# A nanobody against an Escherichia universal stress protein

Our target was a universal stress protein from Escherichia, a member of a family associated with bacterial survival under harsh conditions.

Here is the target sequence, which may represent one domain of the protein: MTYKNILVAVSNNDEDNTLLKKAYEMAKNFNAGLTAIHIDEGLSHLYPGVYSHFSEEMFDGLKNASDRRLVDRLKDFKNIRLRIEQGTIPETLLSLVQEEGFDLLICGHHHTFINRLMPAYRGLINKSAADLLIIPLSDE

And here is the nanobody we started from: EVQLVESGGGLVQAGGSLRLSCVASGITIGNSILAWYRQPPGNERDWVATIYNSIPVYADSVKGRFTVSRDNAKNTLYLQMNSLEPEDTATYYCWDNTNNIWGQGTLVTVSS

The predicted pose of the binder on its target:
């Protein structure tokens, strides 16, 4: 068995370090391409009812700081591609896996993330060309 | 019932410090977008600071002086206010974006 095109879903927090290290070693061992994806679902839900200049300033500040932190986290991993996407986590991930030729999807063991991903993945399991690897992460 | 309760306000002299707390009940504040706002006397409410996914952002007027943080174990949002100026006098509110819920506010008065 070999992998050629690996997608790792990251949450833009410190738990990503363990996930990225494992994904990077797997990509190296298989001589595979590695893409990290972050789906910034929270920022797309920022409440539009705030009337002040604040909503634009707050959103731009959060977006810029979030992107910079993720770029900085990836700088020590050679030949890793970064994708930052908007949308819902299960649908966006599974669409990319199917349409862009990823053969492995690596996800962390975040309770909320898995509960949202698994129902959508169950409906696609017989249509998916990609394996799913769930890595246990410390919640503490 | 989702509820946010602010505390820690009071009277302080210019140059002083205060720490505000916002305790959440009925929700887990986890990765919610949480913010501090303030309403100066006779003025409209202004944004102060927000924390999301452990990323803090600040209005220009408070950068370098205020620090927003949260303690998920205590389900509490904090605002550390240093180098306070009379212009910081306001009622401070916490806000949770997910539920669109505000706290009752806590008054901060900075005397010259």
């Amino acid at each position: 068995m070999t992998y050629k095109n690996i997608l790792v879903a990251v949450s833009n927090n410190d738990e990503d370090n363990t996930l990225l290290k494992k994904a990077y070693e797997m990509a190296k061992n298989f001589n595979a391409g590695l893409t990290a994806i972050h789906i910034d679902e929270g920022l797309s839900h920022l409440y539009p009812g705030v009337y002040s200049h604040f909503s634009e300033e707050m959103f731009d500040g959060l977006k810029n700081a979030s992107d910079r932190r993720l770029v900085d986290r990836l700088k020590d991993f050679k030949n890793i591609r970064l994708r930052i996407e908007q949308g819902t986590i299960p649908e966006t991930l599974l669409s990319l896996v199917q349409e862009e030729g990823f053969d492995l999807l690596i996800c962390g063991h975040h309770h909320t993330f898995i509960n949202r991903l698994m129902p959508a993945y169950r409906g696609l399991i017989n249509k998916s060309a990609a394996d799913l690897l769930i890595i246990p992460l410390s919640d503490e | 019932e989702v509820q946010l309760v602010e505390s820690g306000g009071g009277l302080v002299q210019a140059g002083g410090s205060l720490r505000l707390s916002c305790v959440a009940s009925g929700i887990t504040i986890g990765n919610s977008i949480l913010a501090w706002y303030r309403q100066p006397p006779g003025n409209e409410r202004d944004w102060v600071a927000t924390i999301y996914n452990s990323i803090p952002v600040y209005a220009d007027s408070v950068k370098g002086r205020f620090t927003v943080s949260r303690d998920n174990a205590k389900n509490t949002l904090y605002l550390q206010m240093n180098s306070l100026e009379p212009e910081d006098t306001a009622t401070y509110y916490c806000w949770d974006n997910t539920n669109n819920i505000w706290g009752q506010g806590t008054l901060v008065t900075v005397s010259s």

The site in question combined helices and loops. Its helical parts included the target's Gly42, Leu43 and a stretch from Glu57 to Arg69, while loops supplied Ser11, Asp40, Leu46 and several residues from Tyr51 to Ser55. Numbering runs sequentially along each chain and follows no antibody scheme.

Every structure and binding outcome you will meet here was computed, and none was measured. Each design was made from the best one so far, which I will call the parent sequence, and compared with it. At the outset, the nanobody could not be placed on the target with any confidence.

## CDR2 and its neighbor CDR1

We began in the binder's CDR2, with Val57 to Pro, and predicted binding worsened. Neither version had a reliable pose, so there were no contacts to explain the difference. Valine stayed.

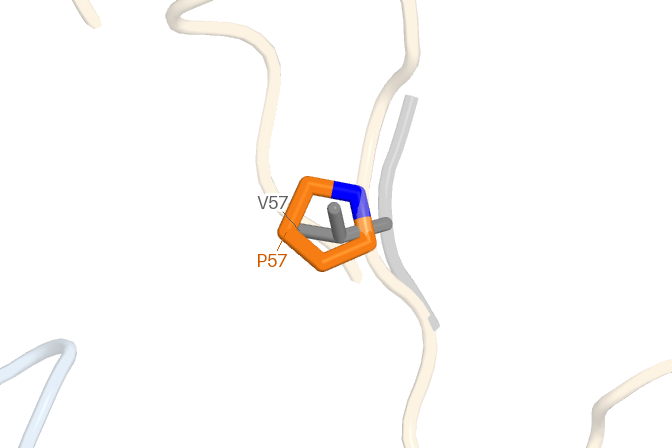
Val57 to Pro, with the old binder laid onto the new pose and no target residue near enough to draw; close-ups show the old side chain in gray, the new in orange and target residues in blue. In every panel, a dashed line is a polar contact in that particular model; only those that persist from model to model count as bonds in the text.

The computed effect of Ser54 to Gly, also in CDR2, was favorable. A credible pose now appeared, in which Gly54 just grazed the target's Arg69. So faint a contact hardly accounted for the gain. Glycine can adopt backbone angles that other residues find costly, and it may have let the loop settle against the target. This design became the parent sequence.

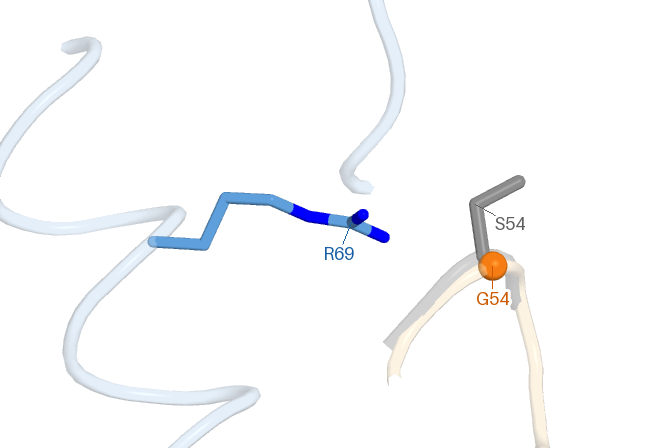
Ser54 to Gly, shown with the target's Arg69.

After Ile33 to Val in CDR1, together with Asn53 to Tyr in CDR2, predicted affinity stood far below that of the parent sequence. Ile33 had rested against the target's Leu46. Asn53 had hydrogen-bonded to the backbone of the target's Ser11 and Asn12, and through its own backbone to Arg69. The new design had no dependable pose. Shortening a hydrophobic contact or putting a large ring in a polar spot could each have been responsible, and both changes were dropped.

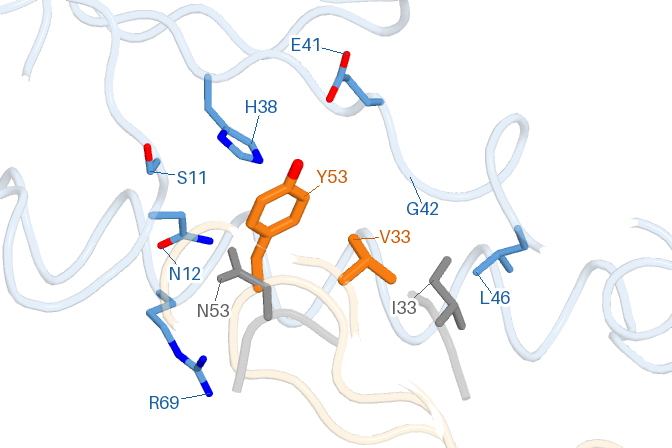
Ile33 to Val and Asn53 to Tyr, with target residues including Ser11, Asn12, Leu46 and Arg69.

Modelled binding with Tyr52 to Ile and Ile55 to Leu, both in CDR2, fell sharply. In the parent sequence, Tyr52 hydrogen-bonded to the target's Asp40 and lay against Gly42, Leu43 and Leu62, while Ile55 covered Ala65, Ser66 and Arg69. With the pair replaced, the placement became uncertain. Losing the ring and its hydroxyl looked like the larger chemical change, but this design could not separate the two.

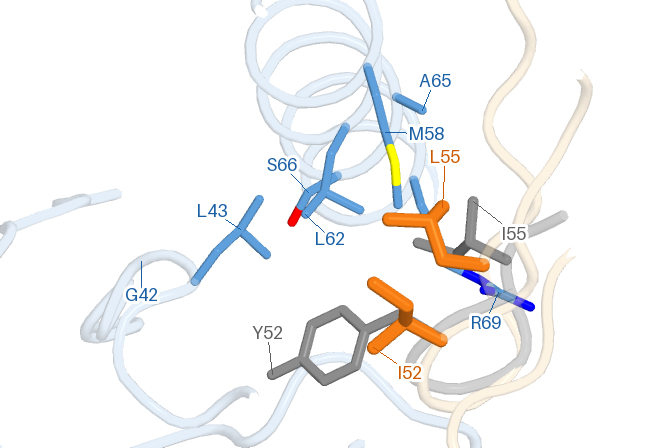
Tyr52 to Ile and Ile55 to Leu, with target residues including Leu43, Leu62, Ala65, Ser66 and Arg69.

## CDR3 and the loop around the target's Leu46

Asn97 to Val, in CDR3, had a favorable predicted effect. The asparagine had pressed against the target's Leu46, whereas the valine only brushed Leu46 and the target's Val50. Nearby, the binder's Trp95 left the target's Met58 and came to lie against His53. Notice that position 97 itself made lighter contact than before. Perhaps removing a polar amide from a greasy neighborhood helped, or perhaps the shift of Trp95 did. Val97 was carried forward.

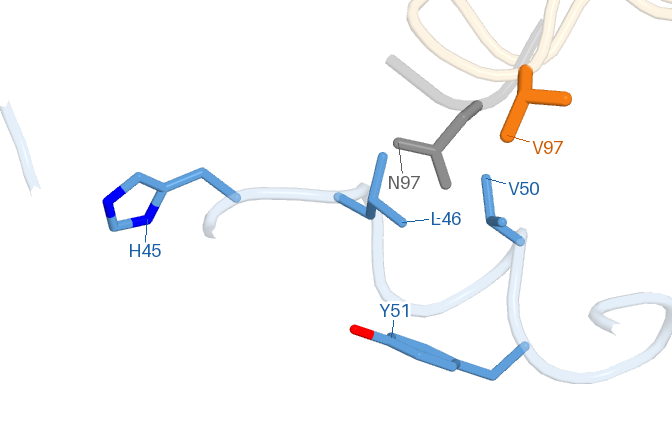
Asn97 to Val, beside the target's His45, Leu46, Val50 and Tyr51.

## CDR2 along the helix and near the target's Asp40

After Tyr52 to Trp with Asn53 to Ser, computed affinity was far below that of the parent sequence. The tyrosine had fitted against the target's Gly42, Leu43 and Leu62, and the asparagine had reached the backbone of Ser11 and Asn12. No trustworthy pose remained. Tryptophan may have been too broad, or serine too short, and neither was kept.

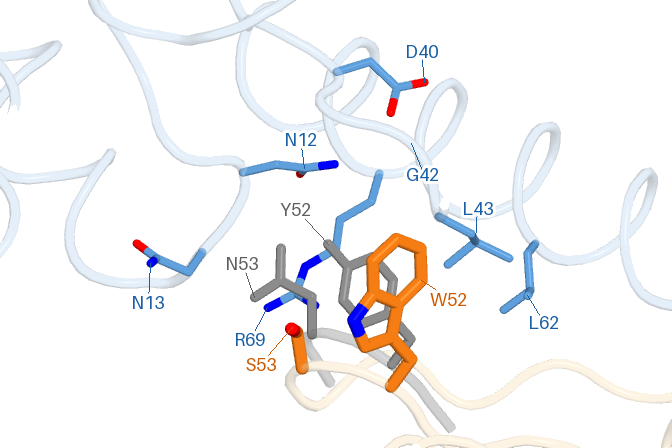
Tyr52 to Trp and Asn53 to Ser, with target residues including Asn12, Asp40, Leu43, Leu62 and Arg69.

Predicted binding with Val57 to Gln worsened greatly. The binder's valine had sat on the target's Gly61 and Leu62, and with glutamine the nanobody could no longer be placed reliably. A glycine in a helix leaves a shallow patch that a compact hydrophobic group can cover, and a longer, polar side chain probably suited it poorly. Proline's earlier setback may have had a separate cause, since it also constrains the backbone.

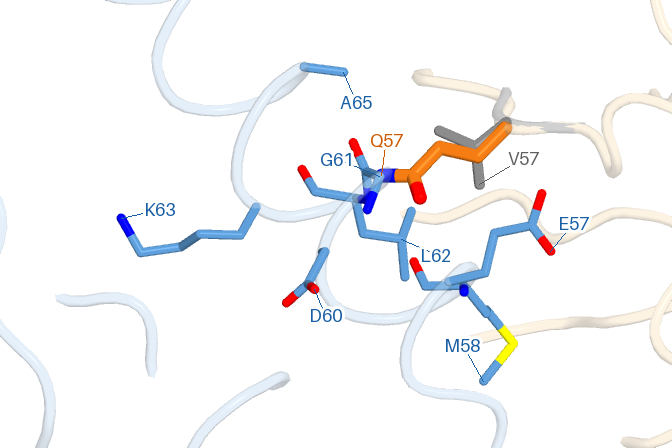
Val57 to Gln, laid onto the earlier design's pose, with target residues including Met58, Gly61 and Leu62.

The modelled effect of Tyr52 to Phe was unfavorable. This change removed only a hydroxyl, yet the ring went from lying against the target's Gly42, Leu43 and Leu62 to merely skimming Leu62. The binder's Asn53 also lost its hydrogen bond to the backbone of the target's Ser11. I would infer that the hydroxyl helped seat the ring, perhaps through Asp40, although that bond had appeared in an earlier parent sequence and not in this one.

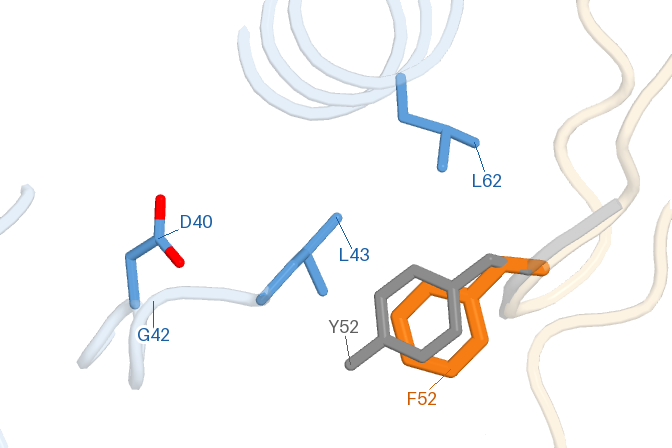
Tyr52 to Phe, among the target's Asp40, Gly42, Leu43 and Leu62.

Expected affinity after Asn53 to Gln stood below that of the parent sequence. The backbone hydrogen bond to the target's Arg69 survived, as it does not require a particular side chain, but the bonds to the backbone of Ser11 and Asn12 disappeared. Glutamine carries the same amide one carbon farther out, which apparently put it out of register with those partners.

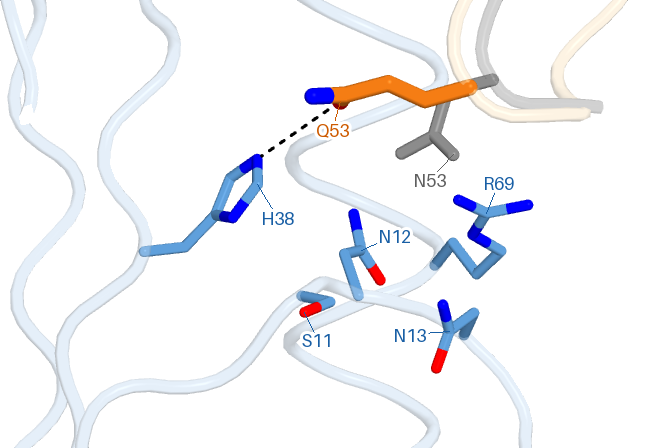
Asn53 to Gln, with target residues including Ser11, Asn12 and Arg69.

With Gly54 to Asp, binding was predicted to weaken. You might expect an acid to pair with the target's Arg69, which the glycine had lightly touched, but the aspartate made no lasting contact with the target. Taken with the original serine, this suggested that the loop preferred no side chain here. Glycine stayed.

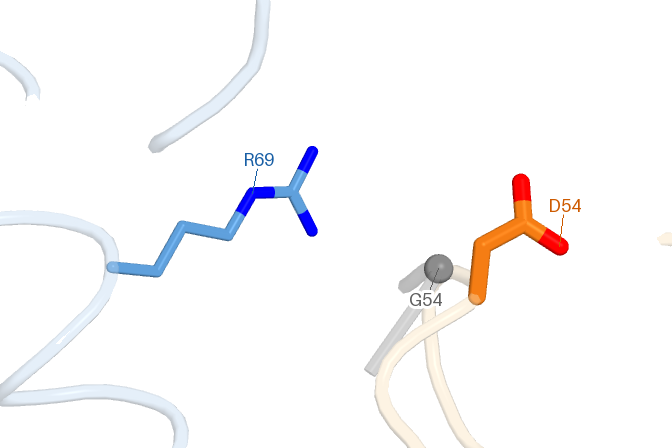
Gly54 to Asp, shown with the target's Arg69.

Thr50 to Asn, also in CDR2, had a strongly unfavorable computed effect. The threonine had nestled against the target's Met58 and Leu62, and the asparagine design lacked a convincing pose. Threonine offers a methyl group to hydrophobic neighbors like these. Asparagine offers an amide that needs hydrogen-bonding partners, and those side chains were unlikely to satisfy it.

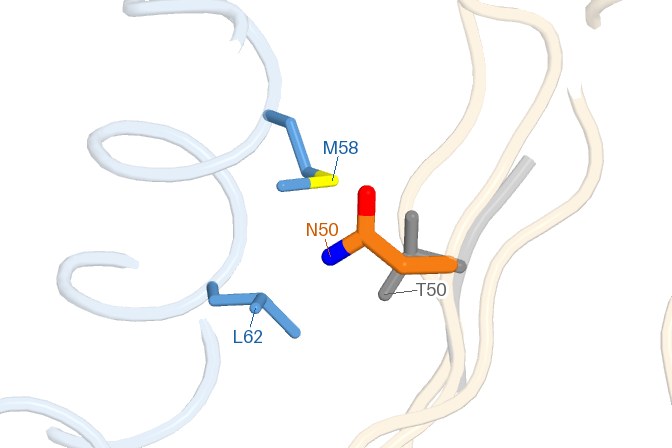
Thr50 to Asn, laid onto the earlier design's pose, beside the target's Met58 and Leu62.

After Asn31 to Gly in CDR1 and Asn53 to Lys in CDR2, predicted affinity rose above that of the parent sequence. Position 31 had no persistent target contact before or after. Lys53 gave up the bonds to the target's Ser11 and Asn12, kept the backbone bond to Arg69, and formed a salt bridge with Asp40. The binder's Tyr52 now leaned on Asp40 too. The salt bridge was an appealing explanation, because glutamine had lost the same bonds with nothing in exchange, but a contribution from Gly31 could not be excluded. Both changes were carried forward.

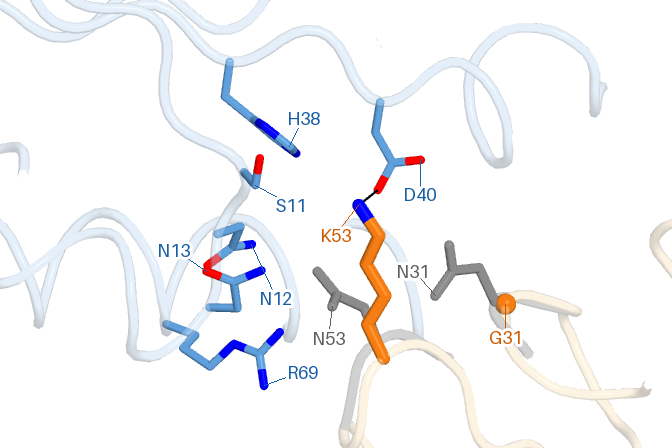
Asn31 to Gly and Asn53 to Lys, with target residues including Ser11, Asn12, Asp40 and Arg69.

Modelled binding with Ile55 to Lys worsened. The isoleucine had lain across the target's Ala65, Ser66 and Arg69. The lysine instead formed a salt bridge with the target's Glu57, in a different pose of the nanobody. That charge pair apparently did not make up for the arrangement it replaced, and lysine may also have been unwelcome beside the positive Arg69. Ile55 remained.

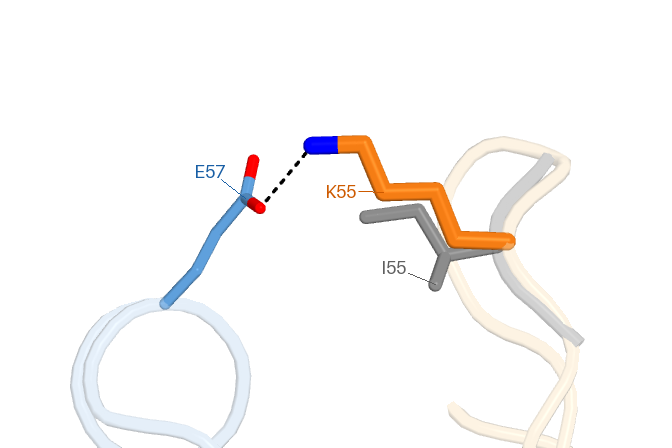
Ile55 to Lys, with the old binder laid onto the new pose and the target's Glu57 drawn.

The predicted effect of Lys53 to Tyr combined with Val57 to Tyr was heavily unfavorable. The lysine had paired with the target's Asp40, and the valine had covered Gly61 and Leu62. With rings at both positions, no pose was reliable. The loss of charge or crowding against the helix could each explain this, so I cannot divide the blame.

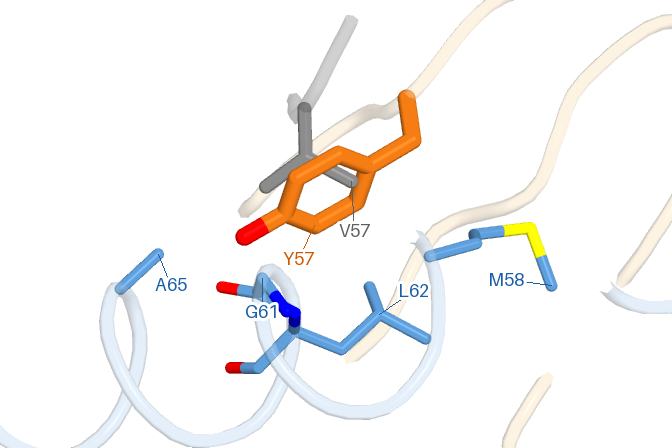
Val57 to Tyr, with the target's Met58, Gly61, Leu62 and Ala65.

Computed affinity after Thr50 to Val and Pro56 to Glu, both in CDR2, stood above that of the parent sequence. The binder's Val50 met the target's Met58 and Leu62 just as threonine had, while position 56 made no sustained contact in either form. Elsewhere, the binder's Tyr37 settled against Met58, its Trp47 hydrogen-bonded to the target's Glu57, and its Ile55 reached Leu62. Valine keeps threonine's shape but trades the hydroxyl for a methyl, which plausibly suited this hydrophobic patch and agreed with the asparagine result. Removing proline could also have relaxed the loop, however. The pair entered the parent sequence together.

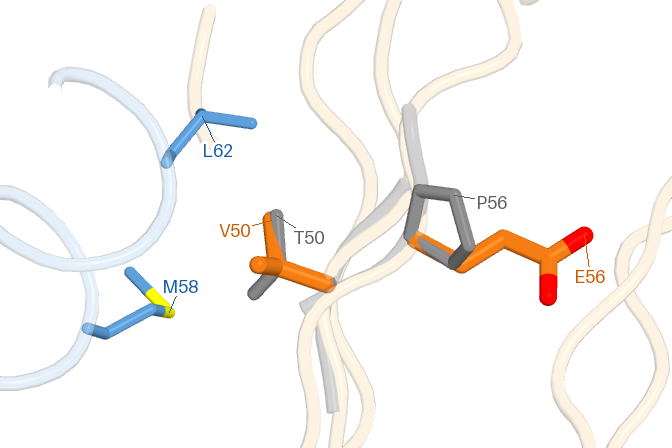
Thr50 to Val and Pro56 to Glu, shown with the target's Met58 and Leu62.

Predicted binding with Tyr52 to Leu dropped steeply. In this parent sequence, the tyrosine hydrogen-bonded to the target's Asp40 and fitted against Asp40, Leu43 and Leu62. With leucine, the pose became doubtful. Phenylalanine had kept the ring and cost less, though in an earlier background, so both the flat ring and its hydroxyl seemed to matter.

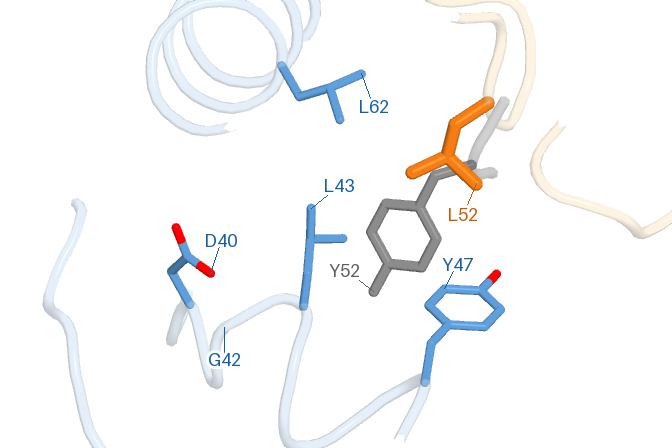
Tyr52 to Leu, with target residues including Asp40, Leu43 and Leu62.

## CDR2 and CDR3 together

Gly54 to Lys in CDR2, with Val97 to Tyr in CDR3, had an unfavorable modelled effect. Where glycine had grazed the target's Arg69, lysine formed a salt bridge with Asp14. Val97 had contacted the target's Leu46 and made a backbone hydrogen bond to Tyr51; the tyrosine lost that bond but spread over Leu46, Tyr51 and Phe54. Meanwhile, the binder's Tyr37 lost its hydrogen bond to the target's Ser55 backbone, Lys53 lost its backbone bond to Arg69, and Trp95 came away from the target's Phe54. The local gains seemed to come at the expense of the wider fit, and neither change was kept.

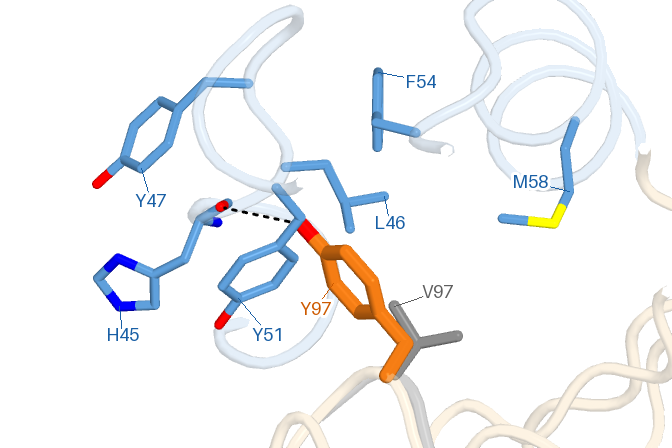
Val97 to Tyr, with target residues including Leu46, Tyr51 and Phe54.

After Tyr52 to Trp in CDR2 and Asn100 to Phe in CDR3, predicted affinity stood far below that of the parent sequence. Tyr52 had engaged the target's Asp40, Leu43 and Leu62, and Asn100 had rested on Tyr51. The new design could not be positioned with confidence. Tryptophan at 52 had also been part of an earlier large decline, which made it the natural suspect, but it was never tested alone.

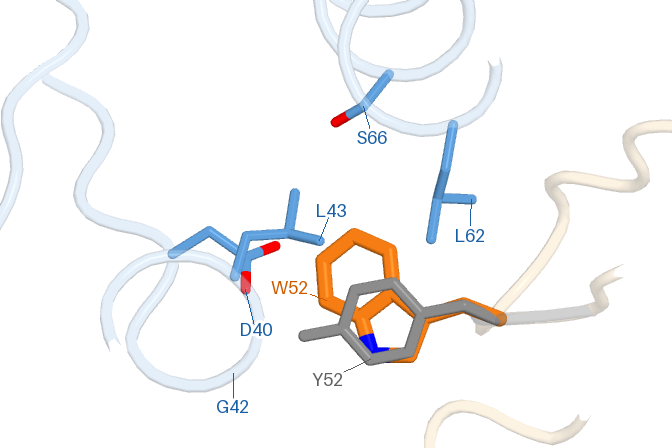
Tyr52 to Trp, laid onto the earlier design's pose, with target residues including Asp40, Leu43 and Leu62.

## What this surface asks of a binder

The best design overall carried Asn31 to Gly, Thr50 to Val, Asn53 to Lys, Ser54 to Gly, Pro56 to Glu and Asn97 to Val. It was predicted to bind far better than the starting nanobody, although confidence in its interface was only moderate.

Here is its sequence: EVQLVESGGGLVQAGGSLRLSCVASGITIGGSILAWYRQPPGNERDWVAVIYKGIEVYADSVKGRFTVSRDNAKNTLYLQMNSLEPEDTATYYCWDVTNNIWGQGTLVTVSS

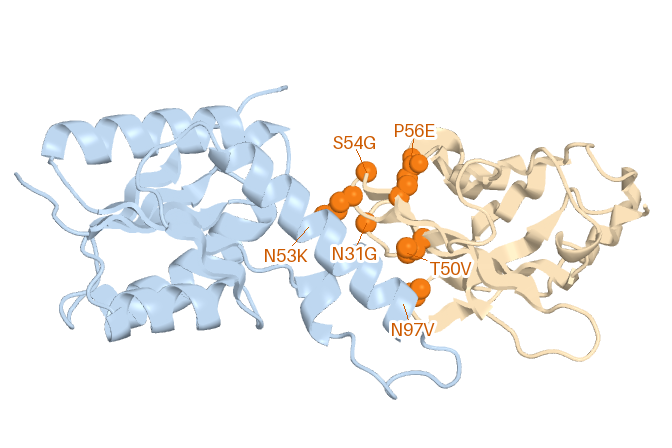
The whole final complex, with the target in pale blue, the binder in pale orange and side chains that differ from the start as orange spheres.

The predictions favored a CDR2 that laid compact hydrophobic side chains along the target's helix: Val50 on Met58 and Leu62, Val57 on Gly61 and Leu62, and Ile55 from Leu62 to Arg69. Toward the target's Asp40, they favored Tyr52, with both ring and hydroxyl, and the positive Lys53, followed by glycine at 54. The binder's Val50 and Lys53 each arrived with a second change, so their individual credit remained an inference.

On the target's loop, the predictions favored a small nonpolar Val97 beside Leu46, which the binder's Ile33 also contacted. The binder's Trp95, Tyr37, Trp47 and Trp102 supplied aromatic surface along the target's stretch from Tyr51 to Met58, though none of them was varied. Also untested was the binder's Asp60, which sat close to the like charge of the target's Glu57.

What the predictions argued against was replacing the binder's Tyr52, putting polar amides at 50 or 57, or adding a side chain at 54. They also discouraged new salt bridges or larger rings when these came at the cost of the existing fit along the helix and loop.